User: How does this starting nanobody sit on its target, a GNAT family N-acetyltransferase from Pseudomonadota?

Target: MLELKPLAEEKREWFISSLQWAFKQAMLDELAENEEIISREEIEATMKADTAQSLQIEYQGQPVAGAVVRIDEQTQRNCLDLFFVTANEHSKGFGLTAWQAIERHYPQTKIWETHTPYFEKRNIHFYVNKCGFKIVEFYHEKNPDPHSPNLQKNEQNSPLDEMFRFEKEMKTP

Starting nanobody: QVQLVESGGALVQPGGSLRLSCAASGFTFIFSTLRWYRQAPGKEREWVAGMMSIGRRTSYEDSVKGRFTISRDDARNTVYLQMNSLKPEDTAVYYCNVNKGRSYWGQGTQVTVSS

Structure prediction before any mutation:
């Protein structure tokens, strides 16, 4: 059984480095070799956002995963902003088990939201088929956001700019 | 709720400089593509500068390259456009755009370059 705890200050460096490493492993084929995936500043800003809660997830006292969620007490439309499983974890079940621990910890949640880049197909499969999320929005170069103005595209095309927005409607307790 | 608020637009002389800001509330910039657009009177809104969602790679429309710089401050949840060597043709309403699976727009800030 996984134990979910608030992120302790002495675990902050572990959280940041483990998240950066996990994201780097997931993105190796999509990024240039020395390109920074997600900065410490981005992670820290996410941890400090209004209503954000940073979490460490443990198995038998050992940290195996981490997350940052935002909890809206008024609406219970809550967000999973960051989620990772440590790279040295061998159990295929810890991803789903960690998510289920988050769900149980916030049982008042009506809707969970999260975002992921398209290139991480295992995460798309994980969220849709394992966790029960639904894809509610997706924009990419061949189906651009209809509200964007007419643009001269000077940005390099990248799978990293193709994002899915997921929602999971929770059952009423 | 997500809001974007631009500021810093002003009347300046040709050759002058301005720094535009776009403050976000309701989310952070993680996994967000950040862009600046502008719209001159009677013209379509056009892209000016962008920063990719990951890797922070920047790009610029040709006429502003070398004069404009997009940057961000994640601690202040703010994106910037530093505009140097301003020309009368830079006169426009400047808009901040953030894409995080959905596209969000500010209300714009007026930049006027005139002698």
């Amino acid at each position: 059984m996984l134990e979910l705890k608030p992120l302790a200050e002495e675990k902050r460096e572990w959280f940041i480095s483990s998240l950066q490493w996990a994201f780097k492993q997931a993105m190796l084929d999509e990024l240039a070799e020395n390109e920074e995936i997600i900065s410490r500043e981005e992670i820290e800003a996410t941890m400090k956002a209004d209503t954000a809660q940073s979490l460490q997830i443990e198995y038998q006292g050992q940290p195996v995963a981490g997350a940052v969620v935002r909890i809206d007490e008024q609406t219970q439309r809550n967000c999973l902003d960051l989620f990772f499983v440590t790279a040295n974890e061998h159990s295929k079940g810890f991803g789903l088990t960690a998510w289920q621990a988050i769900e149980r910890h916030y049982p008042q949640t009506k809707i969970w939201e999260t975002h992921t880049p398209y290139f991480e197909k295992r995460n798309i499969h994980f969220y849709v088929n394992k966790c029960g999320f639904k894809i509610v929005e997706f924009y990419h170069e061949k189906n651009p956001d209809p509200h964007s103005p007419n643009l001269q595209k000077n940005e390099q095309n990248s799978p990293l700019d193709e994002m899915f927005r997921f929602e999971k409607e929770m059952k009423t307790p | 709720q997500v809001q974007l608020v631009e500021s810093g637009g002003a009347l300046v002389q040709p050759g002058g400089s301005l720094r535009l800001s776009c403050a976000a509330s309701g989310f952070t910039f993680i996994f967000s593509t950040l862009r600046w657009y502008r719209q001159a009177p009677g013209k379509e809104r056009e892209w000016v500068a962008g920063m990719m969602s990951i890797g922070r790679r920047t790009s610029y429309e040709d006429s502003v390259k070398g004069r404009f710089t997009i940057s961000r401050d994640d601690a202040r949840n703010t994106v910037y456009l530093q505009m140097n060597s301003l020309k009368p043709e830079d006169t426009a309403v400047y808009y901040c755009n953030v894409n995080k699976g959905r596209s969000y727009w500010g209300q714009g800030t007026q930049v006027t370059v005139s002698s």

Model: It has no reliably predicted position on the target. All structures and binding effects here are computed, and none is measured. Numbering runs sequentially along each chain, without an antibody scheme. Each mutant is built on and compared with the template, the best design so far.

User: What does I30T + S59R do?

Model: Ile30 in CDR1 and Ser59 in CDR2 have no defined contacts to begin with. The mutant comes out ahead in the prediction and becomes the template. Thr30 rests against target Ile38 and hydrogen-bonds to Thr46 and the Glu42 backbone, while Arg59 finds no lasting partner. Threonine's hydroxyl plausibly helps settle the loop, though neither substitution is tested alone.

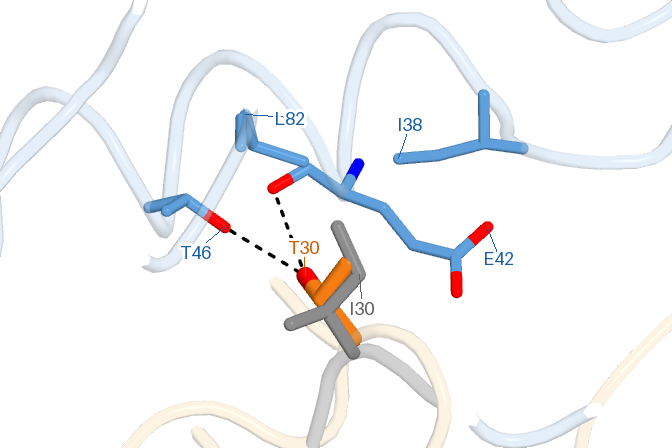
I30T near target Ile38, Glu42 and Thr46, with the old side chain gray, the new one orange and target residues blue. Throughout, dashed lines are the polar contacts of just the one model drawn; the description keeps to bonds found in a majority of the models.

User: And N97V + N99P, in CDR3?

Model: Asn97 has no regular partner, and Asn99 lies against target Met163. This pair underperforms badly in silico, leaving no dependable pose. Proline removes a backbone NH and may distort the loop, but valine could also contribute.

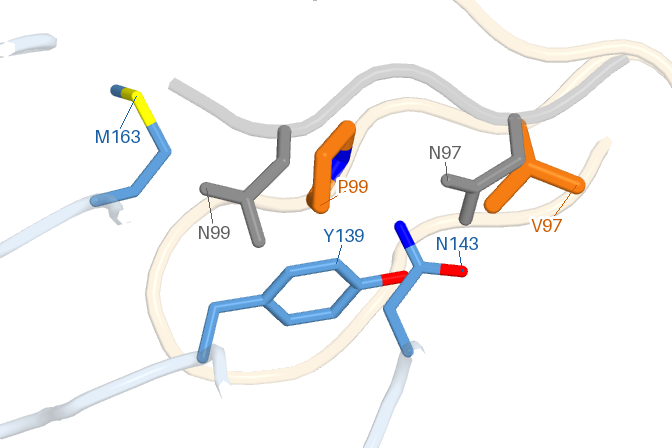
N97V + N99P, overlaid on the template's pose, near target Tyr139, Asn143 and Met163.

User: What about T30L + R59S?

Model: This gives up Thr30's hydrogen bonds to the target's Glu42–Thr46 helix and reverts the unengaged Arg59. The prediction is about level, so the template stays. Leu30 nestles against target Ile38, Thr46, Asp81 and Leu82, and binder Phe31 gains Leu82 and Met163. Extra packing may offset the lost hydrogen bonds.

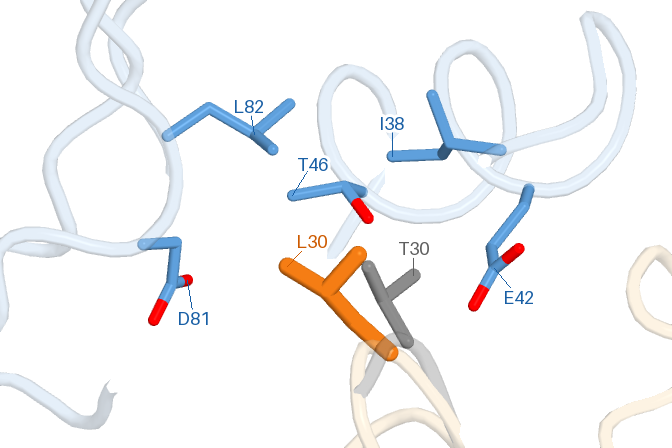
T30L among target Ile38, Thr46, Asp81 and Leu82.

User: How does T28L + S53D fare?

Model: Thr28 in CDR1 touches target Ala45 and hydrogen-bonds to Thr46; Ser53 in CDR2 grazes Pro117, Asp161 and Met163. The mutant falls far behind in the prediction, with no settled placement. Leucine cannot keep that hydrogen bond, and aspartate may be repelled by target Asp161.

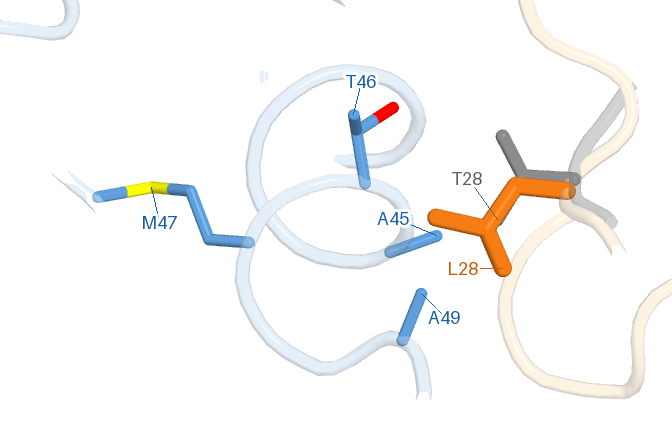
T28L, overlaid on the template's pose, beside target Ala45, Thr46 and Ala49.

User: What happens with G55L?

Model: Gly55 in CDR2 brushes the target loop from Glu35 to Ile37. Leucine underperforms in silico, and the pose becomes uncertain. In this template, the turn may need glycine's flexibility.

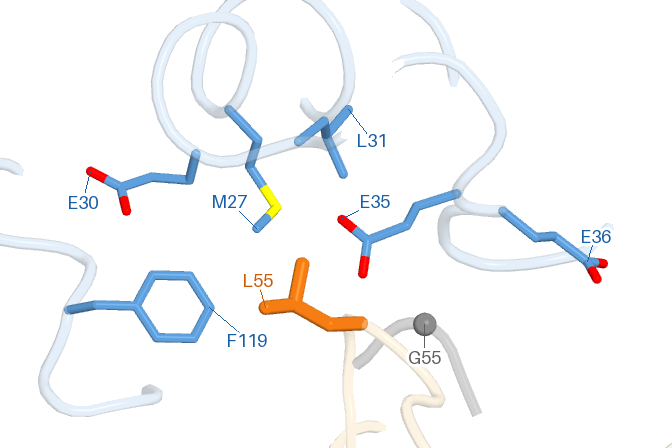
G55L near target Met27, Glu35 and Glu36.

User: And R35H + R59Y?

Model: Arg35 in CDR1 only skims target Asp161, and Arg59 is unengaged. The pair comes out far behind in the prediction and finds no clear pose. Such faint contacts explain little, though losing positive charge could matter against this acidic surface.

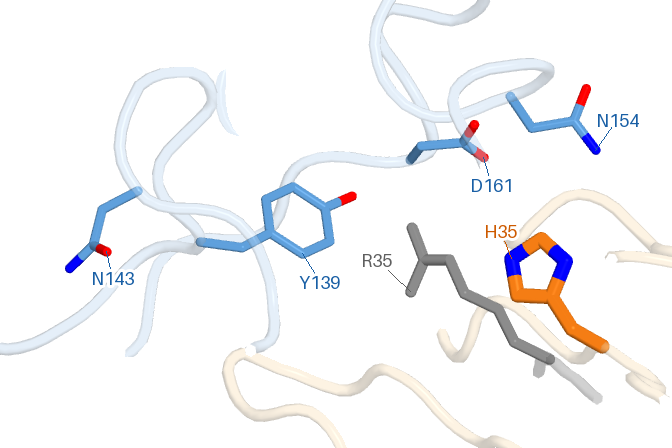
R35H near target Tyr139, Asn154 and Asp161.

User: What does T28A + S103K do?

Model: Thr28 meets target Ala45 and Thr46, while Ser103 in CDR3 leans on Tyr139. In silico, the mutant underperforms heavily and cannot be placed reliably. Alanine lacks threonine's hydroxyl, and lysine may crowd the target near Lys142; either could be responsible.

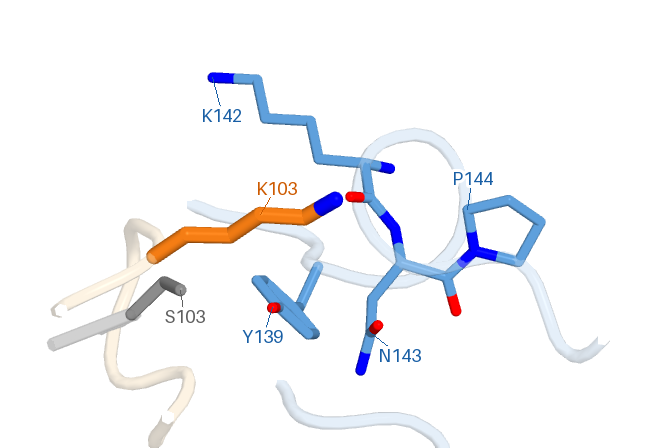
S103K, overlaid on the template's pose, near target Tyr139, Lys142 and Asn143.

User: How about R56L + R59Y, in CDR2?

Model: Arg56 hydrogen-bonds to target Ser39 and forms a salt bridge with Glu42; Arg59 has no steady partner. The prediction puts this mutant far behind, without a stable pose. Losing the bridge may hurt, but R59Y also appears in an earlier large drop, so the cause is unresolved.

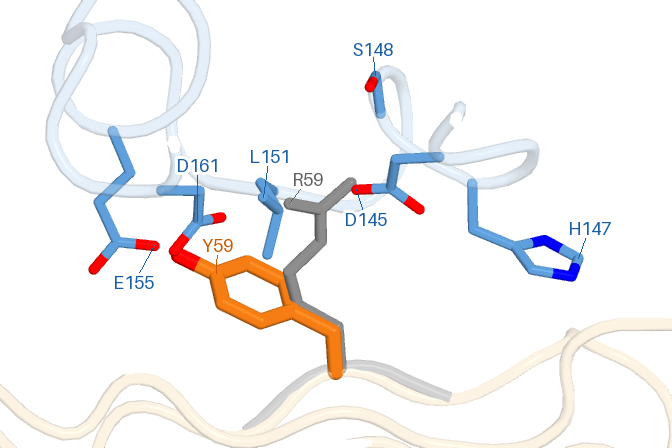
R59Y, overlaid on the template's pose, near target Leu151, Glu155 and Asp161.

User: And R35L + K100D?

Model: Arg35 grazes target Asp161, and Lys100 in CDR3 lies along His115, held by a backbone hydrogen bond. This mutant underperforms severely in silico, and its position is undefined. Removing positive charge while adding a carboxylate probably suits the acidic site poorly.

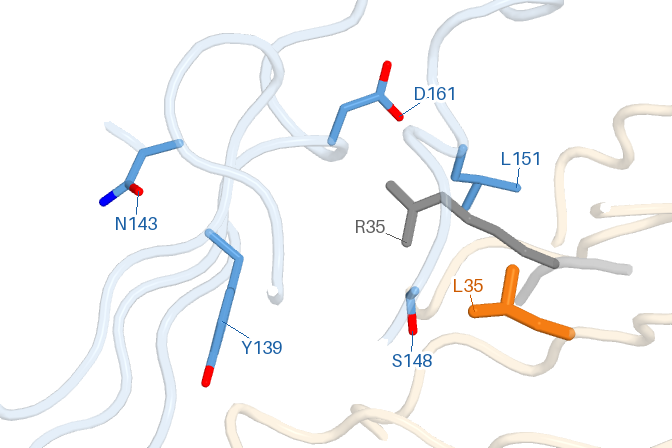
R35L near target Tyr139, Leu151 and Asp161.

User: What comes of M52N + N97D?

Model: Met52 in CDR2 rests on target Asp161, and Asn97 has no lasting contact. The mutant roughly ties in the prediction, leaving the template unchanged. Asn52 still touches Asp161, and Asp97 stays unengaged. The pose moves: binder Ser103 gains hydrogen bonds to target Asp145 and Ser148, while binder Asn99 leaves target Met163. Gains and losses seem to cancel.

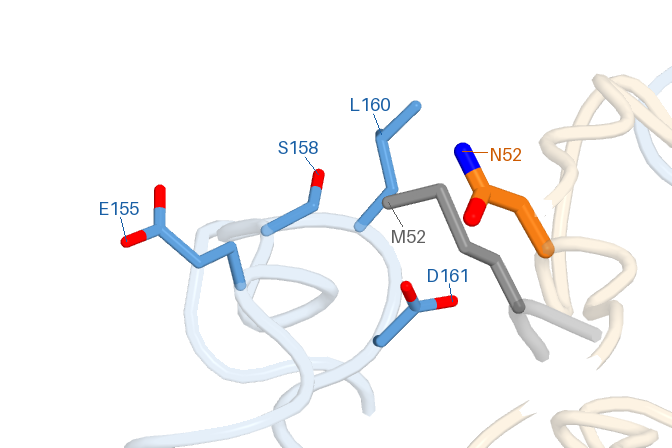
M52N near target Ser158, Leu160 and Asp161.

User: What about F31L + S53T?

Model: Phe31 in CDR1 sits against target Phe23, Ile37 and Ile38, while Ser53 lightly meets Pro117, Asp161 and Met163. The pair outperforms the template in silico and replaces it. Leu31 keeps Phe23 and Ile38, Thr53 settles on Pro117, and binder Gly101 gains a backbone hydrogen bond to target Arg165. The smaller leucine and threonine's added methyl may fit this nonpolar patch better. Binder Thr28 loses its hydrogen bond, so that bond appears dispensable.

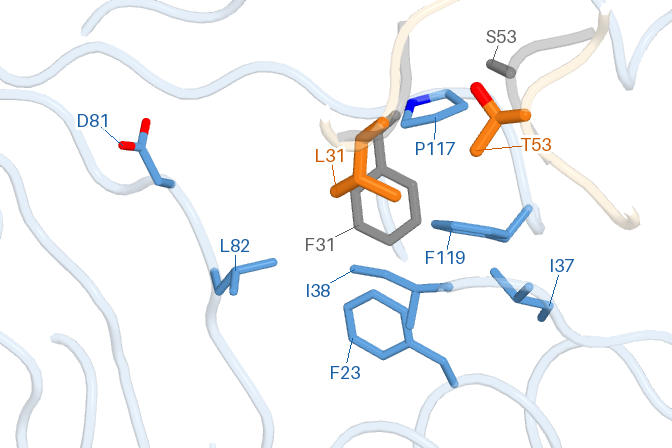
F31L + S53T among target Phe23, Ile37, Ile38 and Pro117.

User: How does L31I + I54L do?

Model: Leu31 contacts target Phe23 and Ile38, and Ile54 in CDR2 contacts Phe119 and Leu160. The mutant comes out far behind in the prediction, with no trustworthy pose. Both substitutions preserve size and hydrophobicity, so branching probably matters at one or both positions.

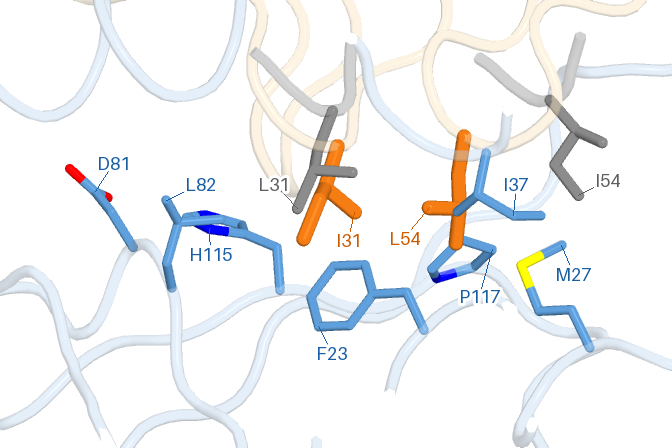
L31I + I54L near target Phe23, Met27, Leu82 and Pro117.

User: And L31F + R35N?

Model: Leu31 occupies the patch at target Phe23 and Ile38, while Arg35 skims Gln156 and Asp161. This combination underperforms sharply in silico and loses its defined placement. Earlier templates hold a pose with Phe31, which casts some suspicion on R35N, although every Arg35 replacement comes with another substitution.

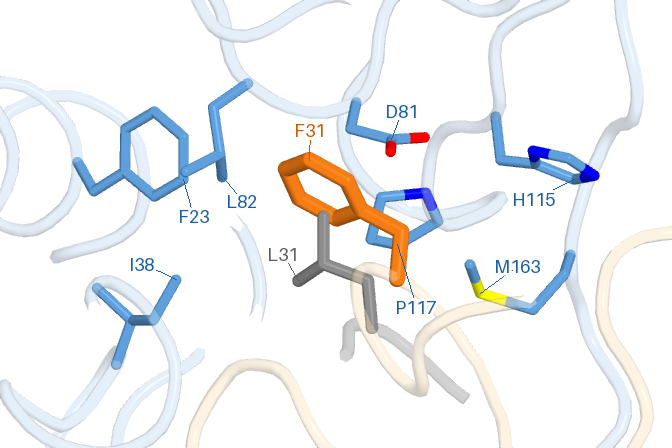
L31F near target Phe23, Ile38, Leu82 and His115.

User: What does G55L + R56G do?

Model: Gly55 now shares a backbone hydrogen bond with target Glu36, and Arg56 engages Ser39 and Glu42. The mutant comes out far ahead in the prediction and is the new template. Leu55 lies against target Met27, Gly56 has no steady partner, and binder Thr30 shifts onto target Thr46, Asp81 and Leu82.

Arg56's salt bridge is evidently dispensable here. Since G55L alone falls behind, glycine at 56 may restore the flexibility that lets leucine reach Met27, though the intervening changes at 31 and 53 could also matter.

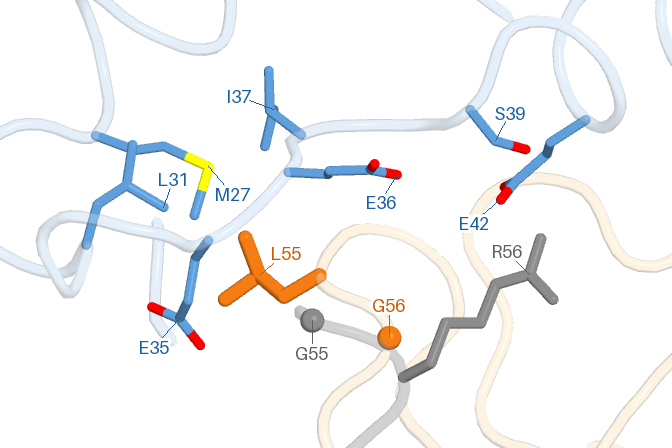
G55L + R56G near target Met27, Glu36, Ser39 and Glu42.

User: What about L31F + K100R?

Model: Leu31 now fits against target Phe23 and Leu82, with backbone hydrogen bonds to Glu42 and His115. Lys100 holds target His115, close to the similarly charged Arg70. The prediction leaves this mutant far behind, with no convincing pose. Either larger side chain might crowd the area around His115.

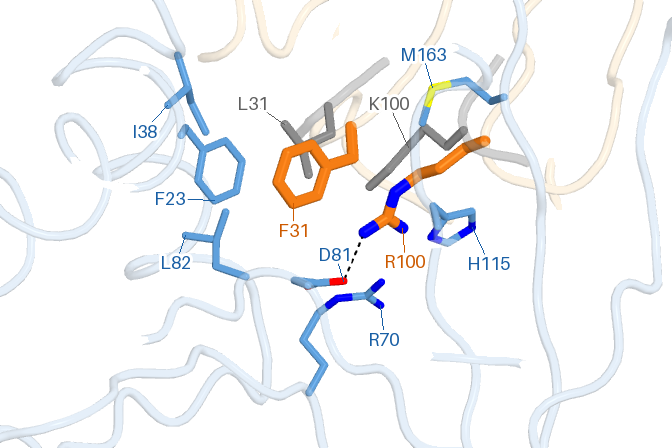
L31F + K100R among target Phe23, Arg70, Leu82 and His115.

User: And K100R alone?

Model: It replaces the same lysine beside target His115 and Arg70. The mutant outperforms the template in silico and takes its place. Arg100 keeps the His115 contacts and adds a salt bridge to target Asp81, which probably outweighs remaining near Arg70. This points to Phe31 as the cause of the preceding drop.

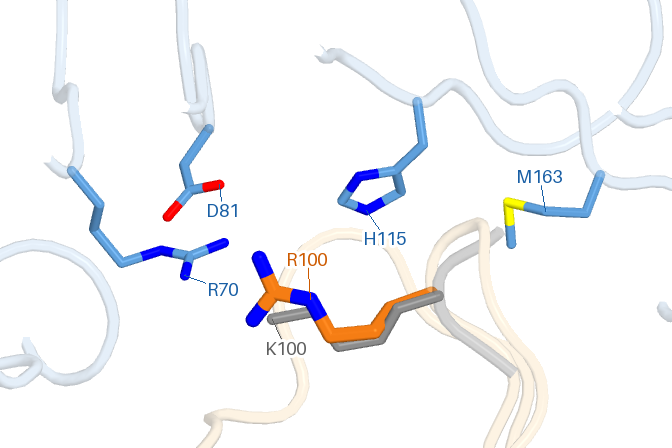
K100R among target Arg70, Asp81 and His115.

User: How does F29Y fare?

Model: Phe29 in CDR1 makes only glancing contact with target Glu42. Tyrosine comes out far behind in the prediction. It has no regular target contact, and binder Thr30 slips away from target Asp81, Leu82 and His115. Phenylalanine here usually points into the nanobody's core, so the added hydroxyl may reshape CDR1.

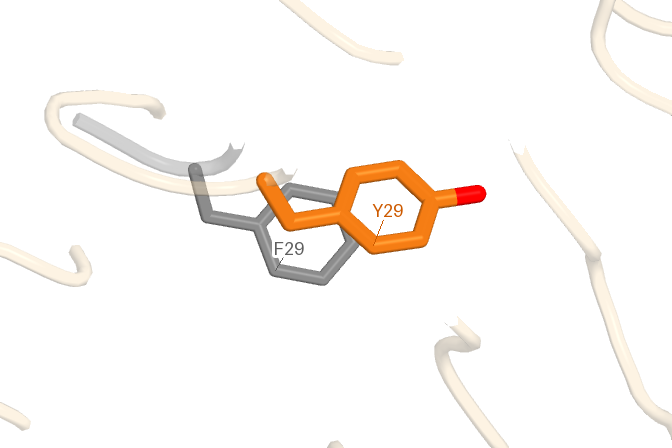
F29Y, with no target residue close enough to be drawn.

User: What happens with T33D?

Model: Thr33 in CDR1 rests on target Leu160 and hydrogen-bonds to its backbone. Aspartate underperforms by a wide margin in silico, leaving the pose unresolved. It likely fails because a carboxylate cannot donate to a backbone carbonyl and would sit near target Asp161 and Glu162.

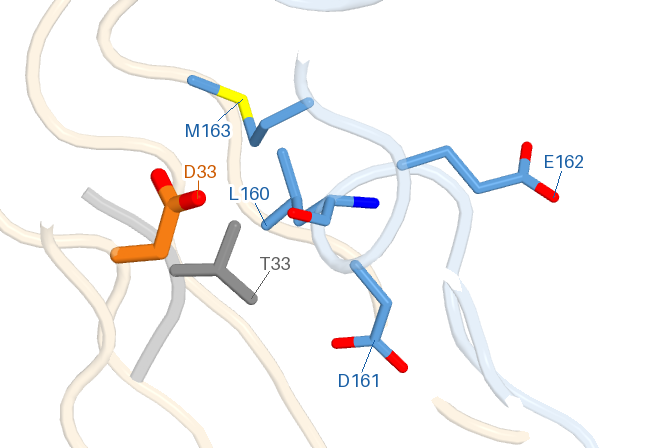
T33D beside target Leu160, Asp161 and Glu162.

User: Which design is best overall?

Model: The one carrying I30T + F31L + S53T + G55L + R56G + S59R + K100R. It comes out far ahead of the start in the prediction, with a confidently modelled interface.

Its sequence: QVQLVESGGALVQPGGSLRLSCAASGFTFTLSTLRWYRQAPGKEREWVAGMMTILGRTRYEDSVKGRFTISRDDARNTVYLQMNSLKPEDTAVYYCNVNRGRSYWGQGTQVTVSS

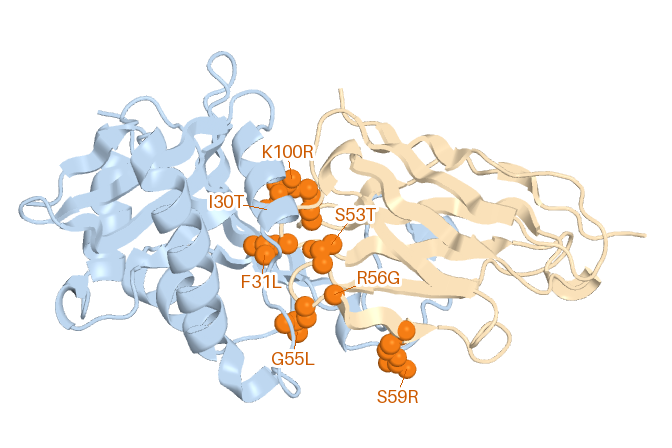
The whole final complex, with the target pale blue, the binder pale orange and side chains that differ from the start as orange spheres.

User: So what does this target want from a binder?

Model: The predictions favor closely fitted aliphatic side chains at the center. Binder Leu31, Ile54 and Leu55 cover a patch formed by target Phe23, Met27, Ile37, Leu82 and Pro117, with Leu55 favored alongside Gly56. Small hydroxyl-bearing residues suit the edges: binder Thr30, Thr33 and Thr53 hydrogen-bond to target Thr46, Leu160 and Glu42, respectively, although leucine at 30 appears tolerable in an earlier template.

They also favor arginines facing the target's acidic residues. Binder Arg100 pairs with Asp81, Arg57 with Glu35, Arg72 with Glu42, and Arg102 with Glu113 and Glu167, though only Arg100's benefit is isolated. Binder Arg35, beside target Asp161, seems worth keeping.

The clearest things to avoid are aspartate at 33, tyrosine at 29, phenylalanine at 31 in the final pose, and leucine at 55 without its accompanying changes. Proline at 99, aspartate at 53 or 100, tyrosine at 59, replacing Thr28 and altered branching at 31 or 54 are also suspect, but their predicted penalties come only from paired substitutions.